# Nanobody design against aminoglycoside N(6')-acetyltransferase type 1

Target, aminoglycoside N(6')-acetyltransferase type 1: MTMRAAGPADLDRVMGVELESFGDWSKGRRTAWSPTAWQADLDAAAESRAVTGRLVLIEVDDDRALGVADFHHVAETCDLDRIMVLPAARGAGLAGDLLESGMRWAAGRGARRMILETHDENVAALRLYRSHGFTTISRRPGYYGPGRDALVMSAPLPAGEPASPEGPARTEENHV

Starting nanobody (VHH), numbered sequentially along the chain: EVQLVESGGGLVQAGGSLRLSCVASGITISNRVMAWYRQPPGNERDWVATILKLGTAYADSVKGRFTVSRDNAKNTLYLQMNSLEPEDTATYYCWDPETDIWGQGTLVTVSS

The two are predicted to dock like this:
């Protein structure tokens, strides 16, 4: 099993994870990211600059992705836009590995914090985030539907040794 | 307007075969990522199979028995279901993630 950066040719691998992971009805209707939305992020990851960049990480076993995470760095902030692990691979620490790698990448780019949005009822994701230093900084009532709030969480990132020194969040439901 | 219309469901004995069709209009299915889901009676909708731009993926419970394919000329997605088991009883849906459009479903009942 190998973690690596995903590029524009990885759309099928990412969509495999997206579609198999989609269907968590317990948190209300979740929007799966479309192939067009994923292709845009994969293309953007190939075009990263010094003060803004994107990283899509995949965990690959043979030619199949088992997990995906999407990070967007702008200046001092990195957003975790999406993180998913296949149901059969959950509980094996893959989500933690993806998150830790993204946090290291973000710190190395000069980001001082990582920000994410998650369902307030997603117990597994909340446990993961809190164990990595995330705390709730805001709540968005009804963001996912009536009675289904989003929590905005942030974690400090260690100061890196940057040589030099970067939108918006579009976080959806995470499947960890 | 995008529409997906499933057909081919019915009653079949365990061990039998069925082929489901999903006829698309308002979109072209060639090179398009699409998927089949199923909803067993009284349960949640489960992923069955995905057709990707260059490949396919299957749930473990159907791998080796089900095959997803498409006929670009007929703009139709297929699900070939062999060696059917009572646990395969469900309403089957095709889904286009690009537009978030579902078909209305076709019922498959597998008798023991």
């Amino acid at each position: 099993m190998t973690m690596r950066a995903a590029g524009p040719a990885d759309l099928d691998r990412v969509m495999g994870v997206e579609l198999e992971s989609f269907g968590d009805w317990s948190k209300g209707r979740r929007t799966a990211w479309s192939p067009t939305a994923w292709q845009a992020d994969l293309d953007a990851a190939a075009e990263s600059r010094a003060v803004t960049g994107r990283l899509v990480l995949i965990e690959v076993d043979d030619d199949r992705a088992l997990g995906v995470a999407d990070f967007h760095h702008v200046a001092e902030t990195c957003d975790l836009d999406r993180i998913m692990v296949l149901p059969a691979a959950r509980g094996a620490g893959l989500a933690g590995d993806l998150l830790e790698s993204g946090m290291r990448w973000a710190a190395g780019r000069g980001a001082r914090r990582m920000i994410l949005e998650t369902h307030d009822e997603n117990v597994a994701a909340l446990r993961l985030y809190r164990s990595h230093g995330f705390t709730t900084i805001s709540r968005r009532p009804g963001y996912y539907g009536p009675g289904r709030d989003a929590l905005v969480m942030s974690a400090p990132l260690p100061a890196g040794e940057p040589a030099s020194p970067e939108g918006p969040a579009r976080t959806e439901e995470n499947h960890v | 307007e995008v529409q997906l219309v499933e057909s081919g469901g019915g009653l079949v004995q365990a061990g039998g075969s069925l082929r489901l069709s999903c006829v698309a209009s308002g979109i072209t299915i060639s090179n398009r990522v699409m998927a089949w889901y199923r909803q067993p009676p009284g349960n949640e909708r489960d992923w069955v199979a995905t057709i990707l731009k260059l490949g396919t993926a299957y749930a473990d419970s159907v791998k080796g028995r089900f095959t997803v394919s498409r006929d670009n000329a007929k703009n139709t997605l297929y699900l070939q279901m062999n060696s059917l088991e009572p646990e395969d009883t469900a309403t089957y849906y095709c889904w286009d993630p690009e537009t978030d459009i579902w078909g209305q479903g076709t019922l498959v009942t597998v008798s023991s």

All structures and mutation effects here are computed predictions, and no binding was measured.

## CDR3 and the target's Pro35 and Thr36

The first design makes p.Glu98Arg in CDR3, where the glutamate rests against target Pro35 and hydrogen-bonds to the backbone and side chain of target Thr36. With this mutation, predicted binding comes out far weaker than for the starting nanobody, which remains the current lead. The variant has no reliable placement on the target. Arginine's side chain donates hydrogen bonds where glutamate's accepts them, so it probably cannot reproduce the link to Thr36.

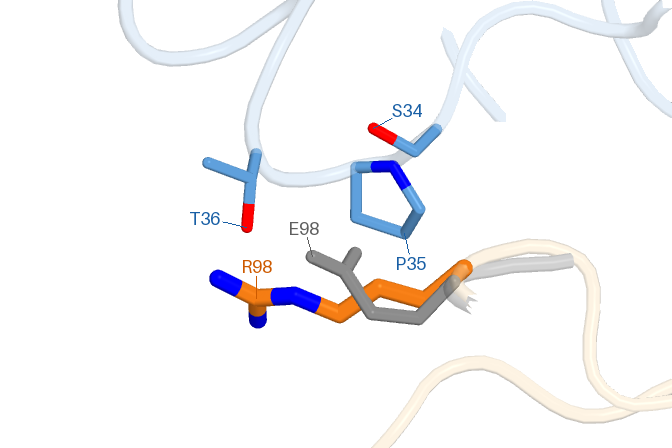
Close-up of p.Glu98Arg laid onto the earlier design's pose, with the old side chain in gray, the new one in orange and target Ser34, Pro35 and Thr36 in blue. Throughout, dashed lines are the polar contacts of just the one model drawn; only those that persist from model to model count as bonds in the text.

The next design pairs p.Glu98His, at the same hydrogen-bonding glutamate, with p.Asp100Thr, at a CDR3 residue that has no consistent target contact. In the modelled complex, the pair is a strongly affinity-reducing change. No dependable binding mode emerges. Loss of the Glu98 carboxylate is the likelier cause, although the two mutations cannot be separated.

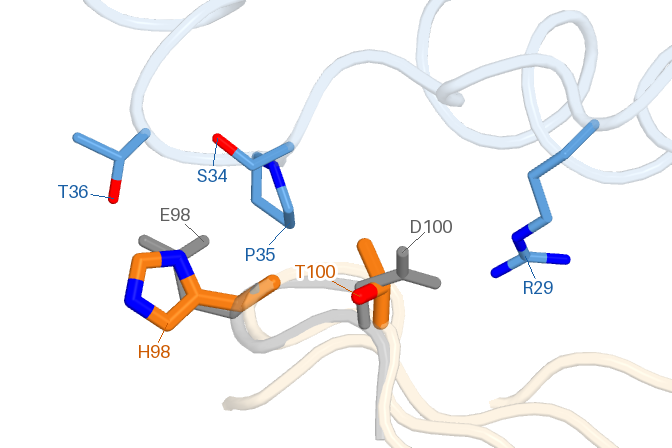
The p.Glu98His and p.Asp100Thr mutations laid onto the earlier pose, with target Arg29, Ser34, Pro35 and Thr36.

## The CDRs along the target helix from Leu11 to Glu20

In CDR2, p.Leu54Glu replaces a leucine whose backbone hydrogen-bonds to target Asp12. In silico, affinity improves over the current lead, and the mutation is carried forward. Glu54 keeps that backbone bond and adds nothing new, so the contacts do not explain the gain.

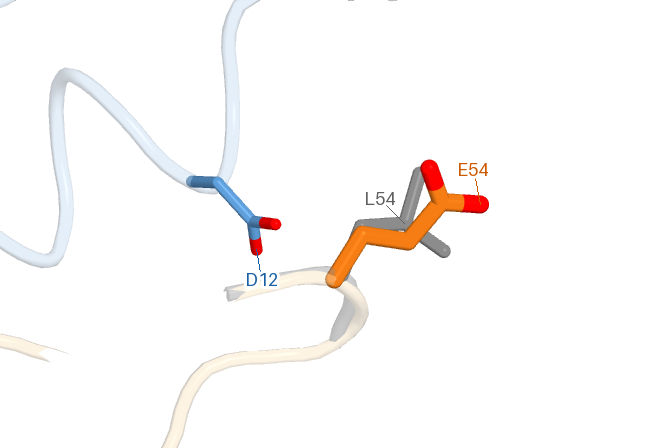
The p.Leu54Glu mutation beside target Asp12.

Another design combines p.Glu54His, at that backbone-bonded position, with p.Pro97Met in CDR3, where the proline lies against target Leu19 and Pro35. Carrying both, the binder is predicted to interact far more weakly than the current lead. Its position on the target becomes uncertain. A flexible methionine may fail to hold CDR3 in shape as the proline ring does, but the histidine could also contribute.

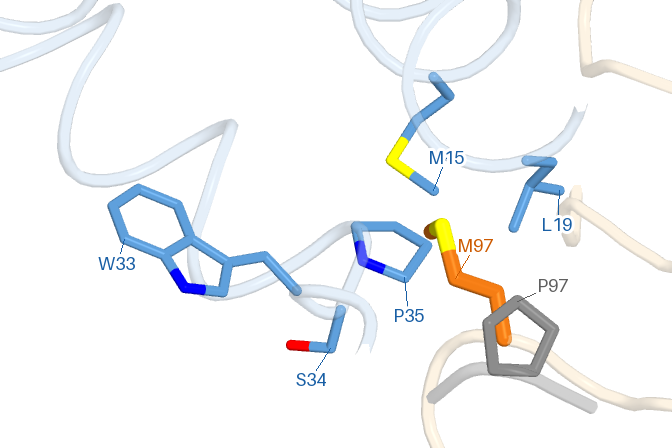
The p.Pro97Met mutation laid onto the earlier pose, with target residues including Met15, Leu19 and Pro35.

The p.Thr50Ile mutation alters a CDR2 threonine that sits against target Leu19. Predicted binding comes out weaker than for the current lead. Ile50 still meets Leu19, but binder Pro97 loses its contact with target Pro35. The extra bulk may shift the binder enough to loosen packing elsewhere, even though isoleucine is a natural chemical partner for leucine.

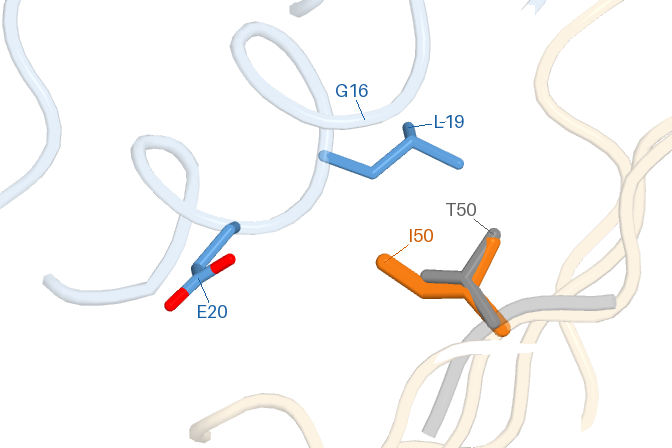
The p.Thr50Ile mutation with target Gly16, Leu19 and Glu20.

With p.Gly55Lys, a long, positive side chain is added at a CDR2 glycine that only grazes target Asp12. For the modelled complex, this is a strongly affinity-reducing change. No well-defined arrangement is found, despite the possible attraction between lysine and aspartate. The loop may depend on glycine's small size or its unusual range of backbone angles.

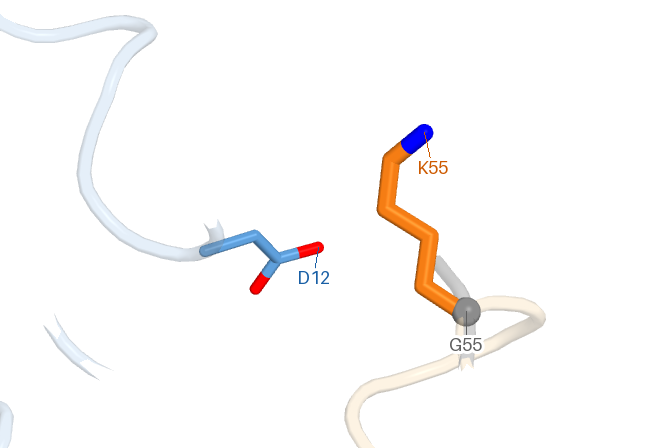
The p.Gly55Lys mutation laid onto the earlier pose, beside target Asp12.

Also in CDR2, p.Leu52Asn replaces a leucine nestled against target Asp12 and Met15. In silico, affinity declines steeply relative to the current lead. The binder cannot be placed with confidence. Asparagine is branched like leucine but polar, and probably makes a poor substitute for its hydrocarbon surface.

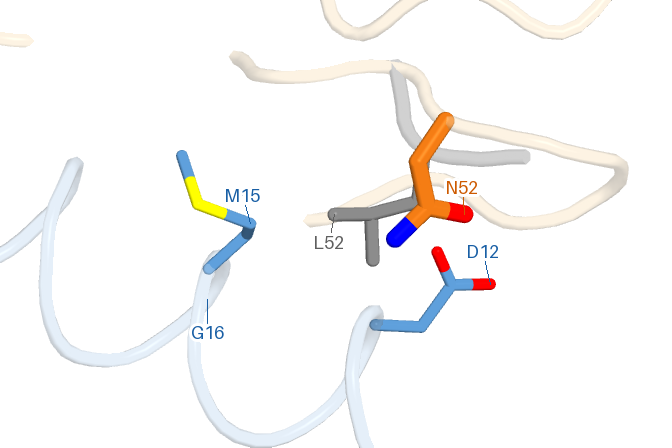
The p.Leu52Asn mutation laid onto the earlier pose, with target Asp12, Met15 and Gly16.

The next design joins p.Ala35Leu in CDR1 with p.Gly55Asp in CDR2. Binder Ala35 just brushes target Leu19, as binder Gly55 does target Asp12. With both mutations, the computed interaction is far weaker than that of the current lead. The complex has no trustworthy geometry. The leucine might crowd Leu19, while the aspartate might strain the loop or repel Asp12, and either could be responsible.

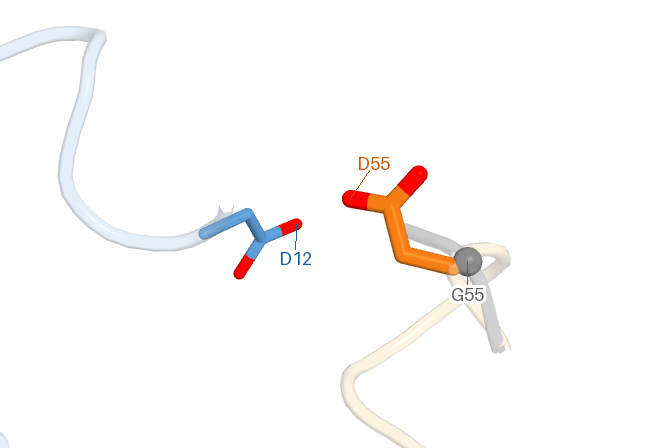
The p.Gly55Asp mutation laid onto the earlier pose, beside target Asp12.

In CDR3, p.Pro97His changes only the proline that meets target Leu19 and Pro35. Predicted binding comes out much weaker than for the current lead. No convincing bound position remains. Together with the earlier methionine design, this suggests that the site suits a compact, rigid, nonpolar residue.

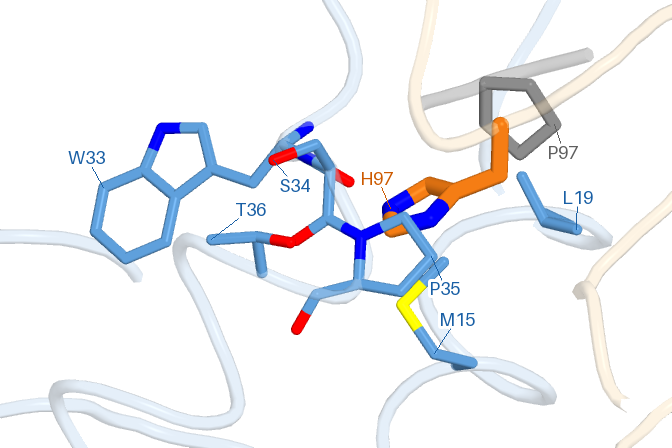
The p.Pro97His mutation laid onto the earlier pose, with target residues including Met15, Leu19, Pro35 and Thr36.

The p.Leu52Ile mutation swaps the binder leucine touching target Asp12 and Met15 for its isomer. In the complex, this is predicted to be a strongly affinity-reducing change. The placement is too uncertain for contacts to be assigned. Size and hydrophobicity hardly change, so shape probably matters: isoleucine branches closer to the backbone than leucine.

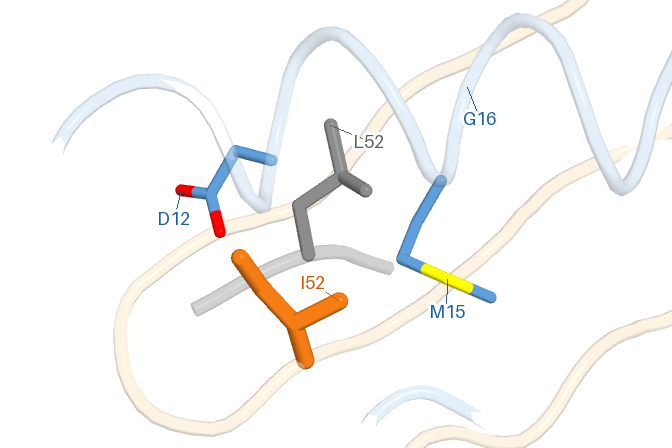
The p.Leu52Ile mutation with target Asp12, Met15 and Gly16.

A further design combines p.Val33Ile in CDR1 with p.Glu54Ile in CDR2. The valine contacts target Met15 and Pro35, and the glutamate's backbone bonds to target Asp12. In silico, affinity improves over the current lead, and both mutations are carried forward. Ile33 keeps the valine's contacts and also reaches target Leu11, while Ile54 retains the backbone bond. The longer side chain at position 33 plausibly covers more of this hydrophobic patch, though this design alone cannot apportion the gain.

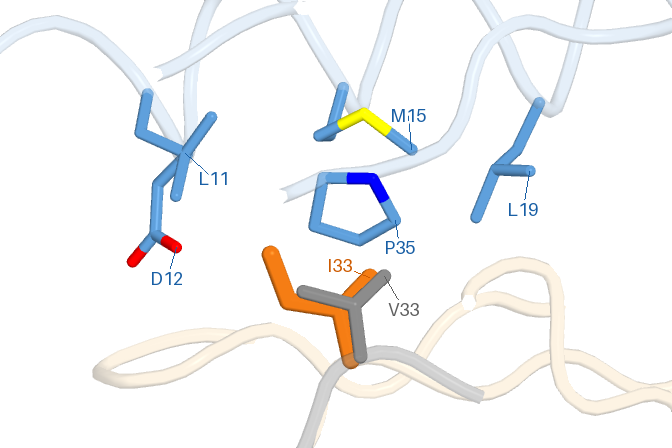
The p.Val33Ile mutation with target Leu11, Asp12, Met15, Leu19 and Pro35.

## CDR3 at target Thr36 and CDR2 around target Asp12

The p.Glu98Ala mutation trims the binder glutamate, which in the current lead lies against target Pro35 and Thr36 and hydrogen-bonds to the latter. Carrying alanine, the binder is expected to interact far more weakly than the current lead. No reliable complex is obtained. Alanine adds neither bulk nor positive charge, which points to the loss of glutamate's own interactions as the cause.

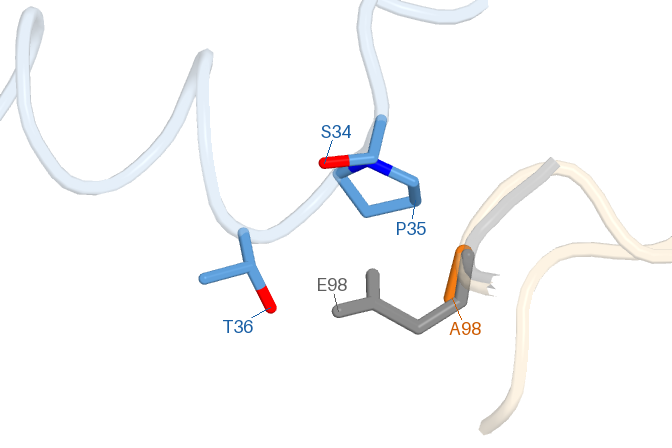
The p.Glu98Ala mutation laid onto the earlier pose, with target Ser34, Pro35 and Thr36.

In CDR2, p.Thr50Gln and p.Leu52Met are made together. The threonine contacts target Leu19, and the leucine now packs only against target Asp12. Predicted binding comes out far weaker than for the current lead. The binder's orientation is unresolved. Both new side chains are longer and more flexible and may fit poorly against the helix, but their separate effects are unknown.

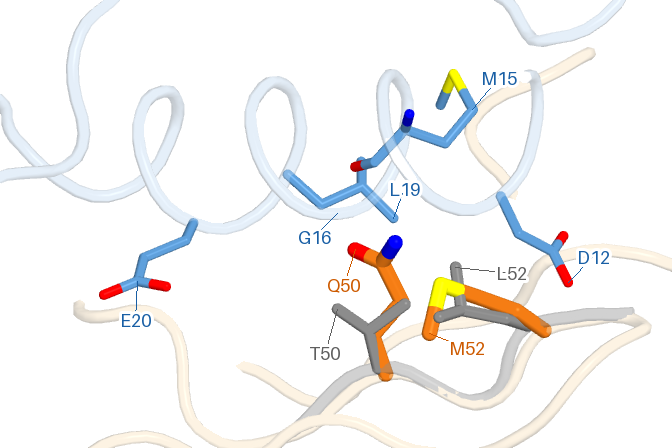
The p.Thr50Gln and p.Leu52Met mutations laid onto the earlier pose, with target Asp12, Met15, Gly16, Leu19 and Glu20.

The p.Leu52Asn mutation is then made in the lead that carries Ile33 and Ile54, again replacing the leucine beside target Asp12. It is a strongly affinity-reducing change in the modelled complex. As before, no credible placement results, suggesting that the preference for leucine survives the nearby mutations.

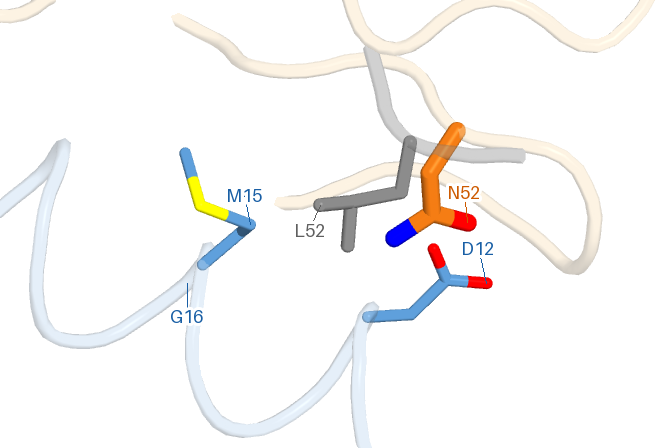
The p.Leu52Asn mutation with target Asp12, Met15 and Gly16.

With p.Leu52Val, the same leucine against target Asp12 gives way to a smaller hydrophobic residue. In silico, affinity falls far below that of the current lead. The bound geometry is again uncertain. Valine is shorter than leucine and branches early like isoleucine, supporting the idea that this site needs leucine's reach and shape.

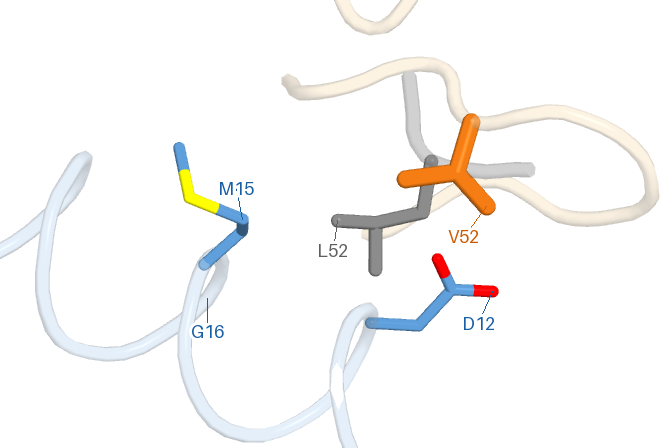
The p.Leu52Val mutation with target Asp12, Met15 and Gly16.

Further along CDR2, p.Ala57Asn replaces an alanine with no persistent target contact. Carrying it, the binder forms a predicted interaction stronger than that of the current lead, and this design takes over as lead. Asn57 lightly touches target Gly16 and Arg64. Its longer, polar side chain may complement the edge of the interface, though such faint contacts make this a tentative explanation.

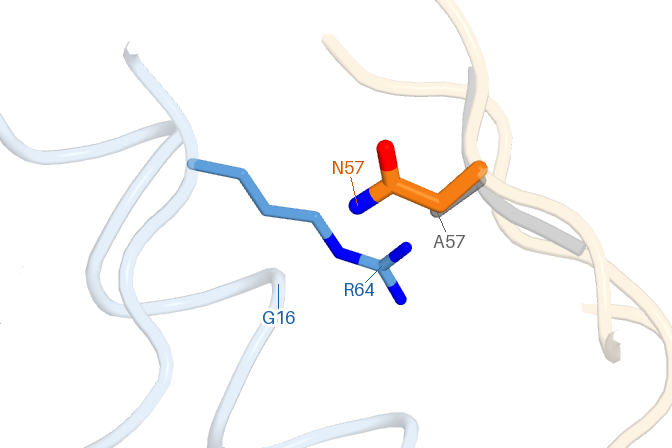
The p.Ala57Asn mutation with target Gly16 and Arg64.

## CDR1 and CDR3 around target Pro35

The p.Ile33Val mutation restores the original CDR1 residue in place of the isoleucine that contacts target Leu11, Met15 and Pro35. Predicted binding comes out far weaker than for the current lead. Val33 retains only the Met15 contact. Because it is made alone, this reversal shows that Ile33 matters in this background, probably because its extra carbon helps it span the patch from Leu11 to Pro35.

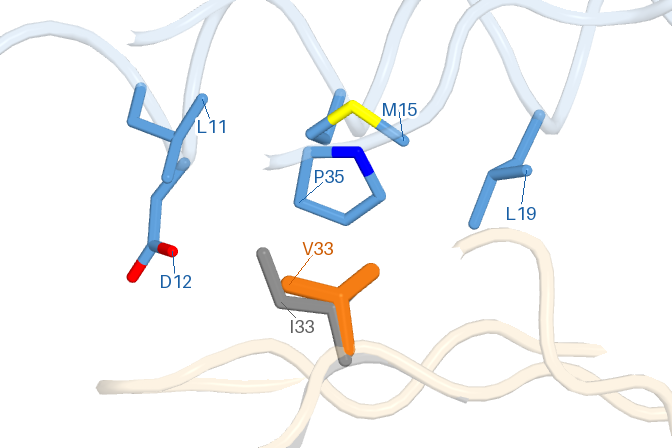
The p.Ile33Val mutation with target Leu11, Asp12, Met15, Leu19 and Pro35.

In CDR3, p.Glu98Trp puts a large aromatic residue where glutamate meets target Pro35 and hydrogen-bonds to target Thr36. In the modelled complex, this is an affinity-reducing change relative to the current lead. Trp98 still rests on Pro35 but loses the interactions with Thr36. Binder Ile33 also parts from target Pro35, and binder Pro97 from target Met15. The ring's packing may partly offset the missing hydrogen bonds, while its bulk appears to disturb neighbouring contacts.

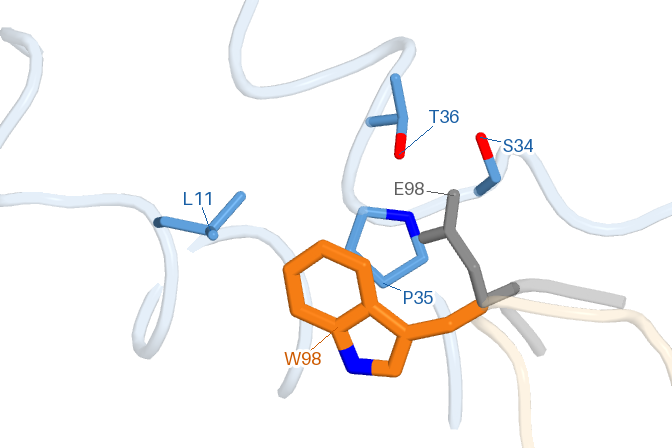
The p.Glu98Trp mutation with target Leu11, Ser34, Pro35 and Thr36.

## The whole interface

The best design overall differs from the starting nanobody by p.Val33Ile, p.Leu54Ile and p.Ala57Asn. Its predicted binding is far stronger than that of the start, and its interface is modelled with confidence.

Final sequence: EVQLVESGGGLVQAGGSLRLSCVASGITISNRIMAWYRQPPGNERDWVATILKIGTNYADSVKGRFTVSRDNAKNTLYLQMNSLEPEDTATYYCWDPETDIWGQGTLVTVSS

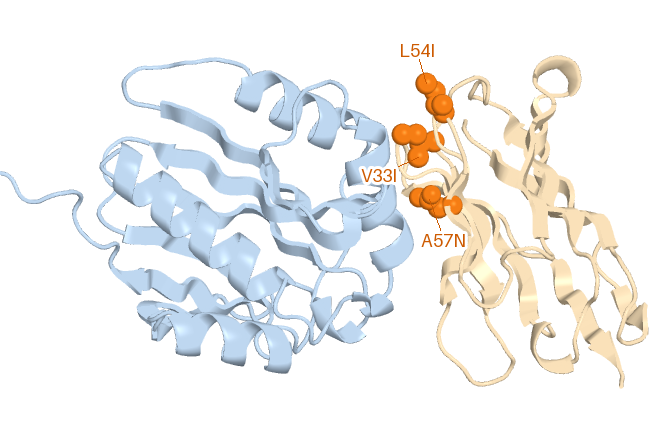
The whole final complex, with the target in pale blue, the binder in pale orange and the side chains that differ from the start as orange spheres.

The predictions favor a binder that closely covers the target's nonpolar Leu11, Met15, Leu19, Phe22 and Pro35. On the binder, this means isoleucine at 33, a compact threonine at 50 and proline at 97. Binder Tyr37, Trp47, Trp95 and Trp102 supply aromatic packing around target Leu19 and Phe22, and Tyr37 also hydrogen-bonds to the Leu19 backbone, although none of these residues is varied.

At binder position 98, the predictions favor glutamate, which hydrogen-bonds to target Thr36. In CDR2 they favor leucine at 52, glycine at 55 and asparagine over alanine at 57. Binder positions 53 and 54 bond to target Asp12 through their backbones, and 54 accommodates side chains as different as glutamate and isoleucine.

The binder changes to avoid, by these predictions, are removing the carboxylate at 98, putting a polar or beta-branched residue at 52, shortening Ile33, and adding bulk at 50, 55 or 97.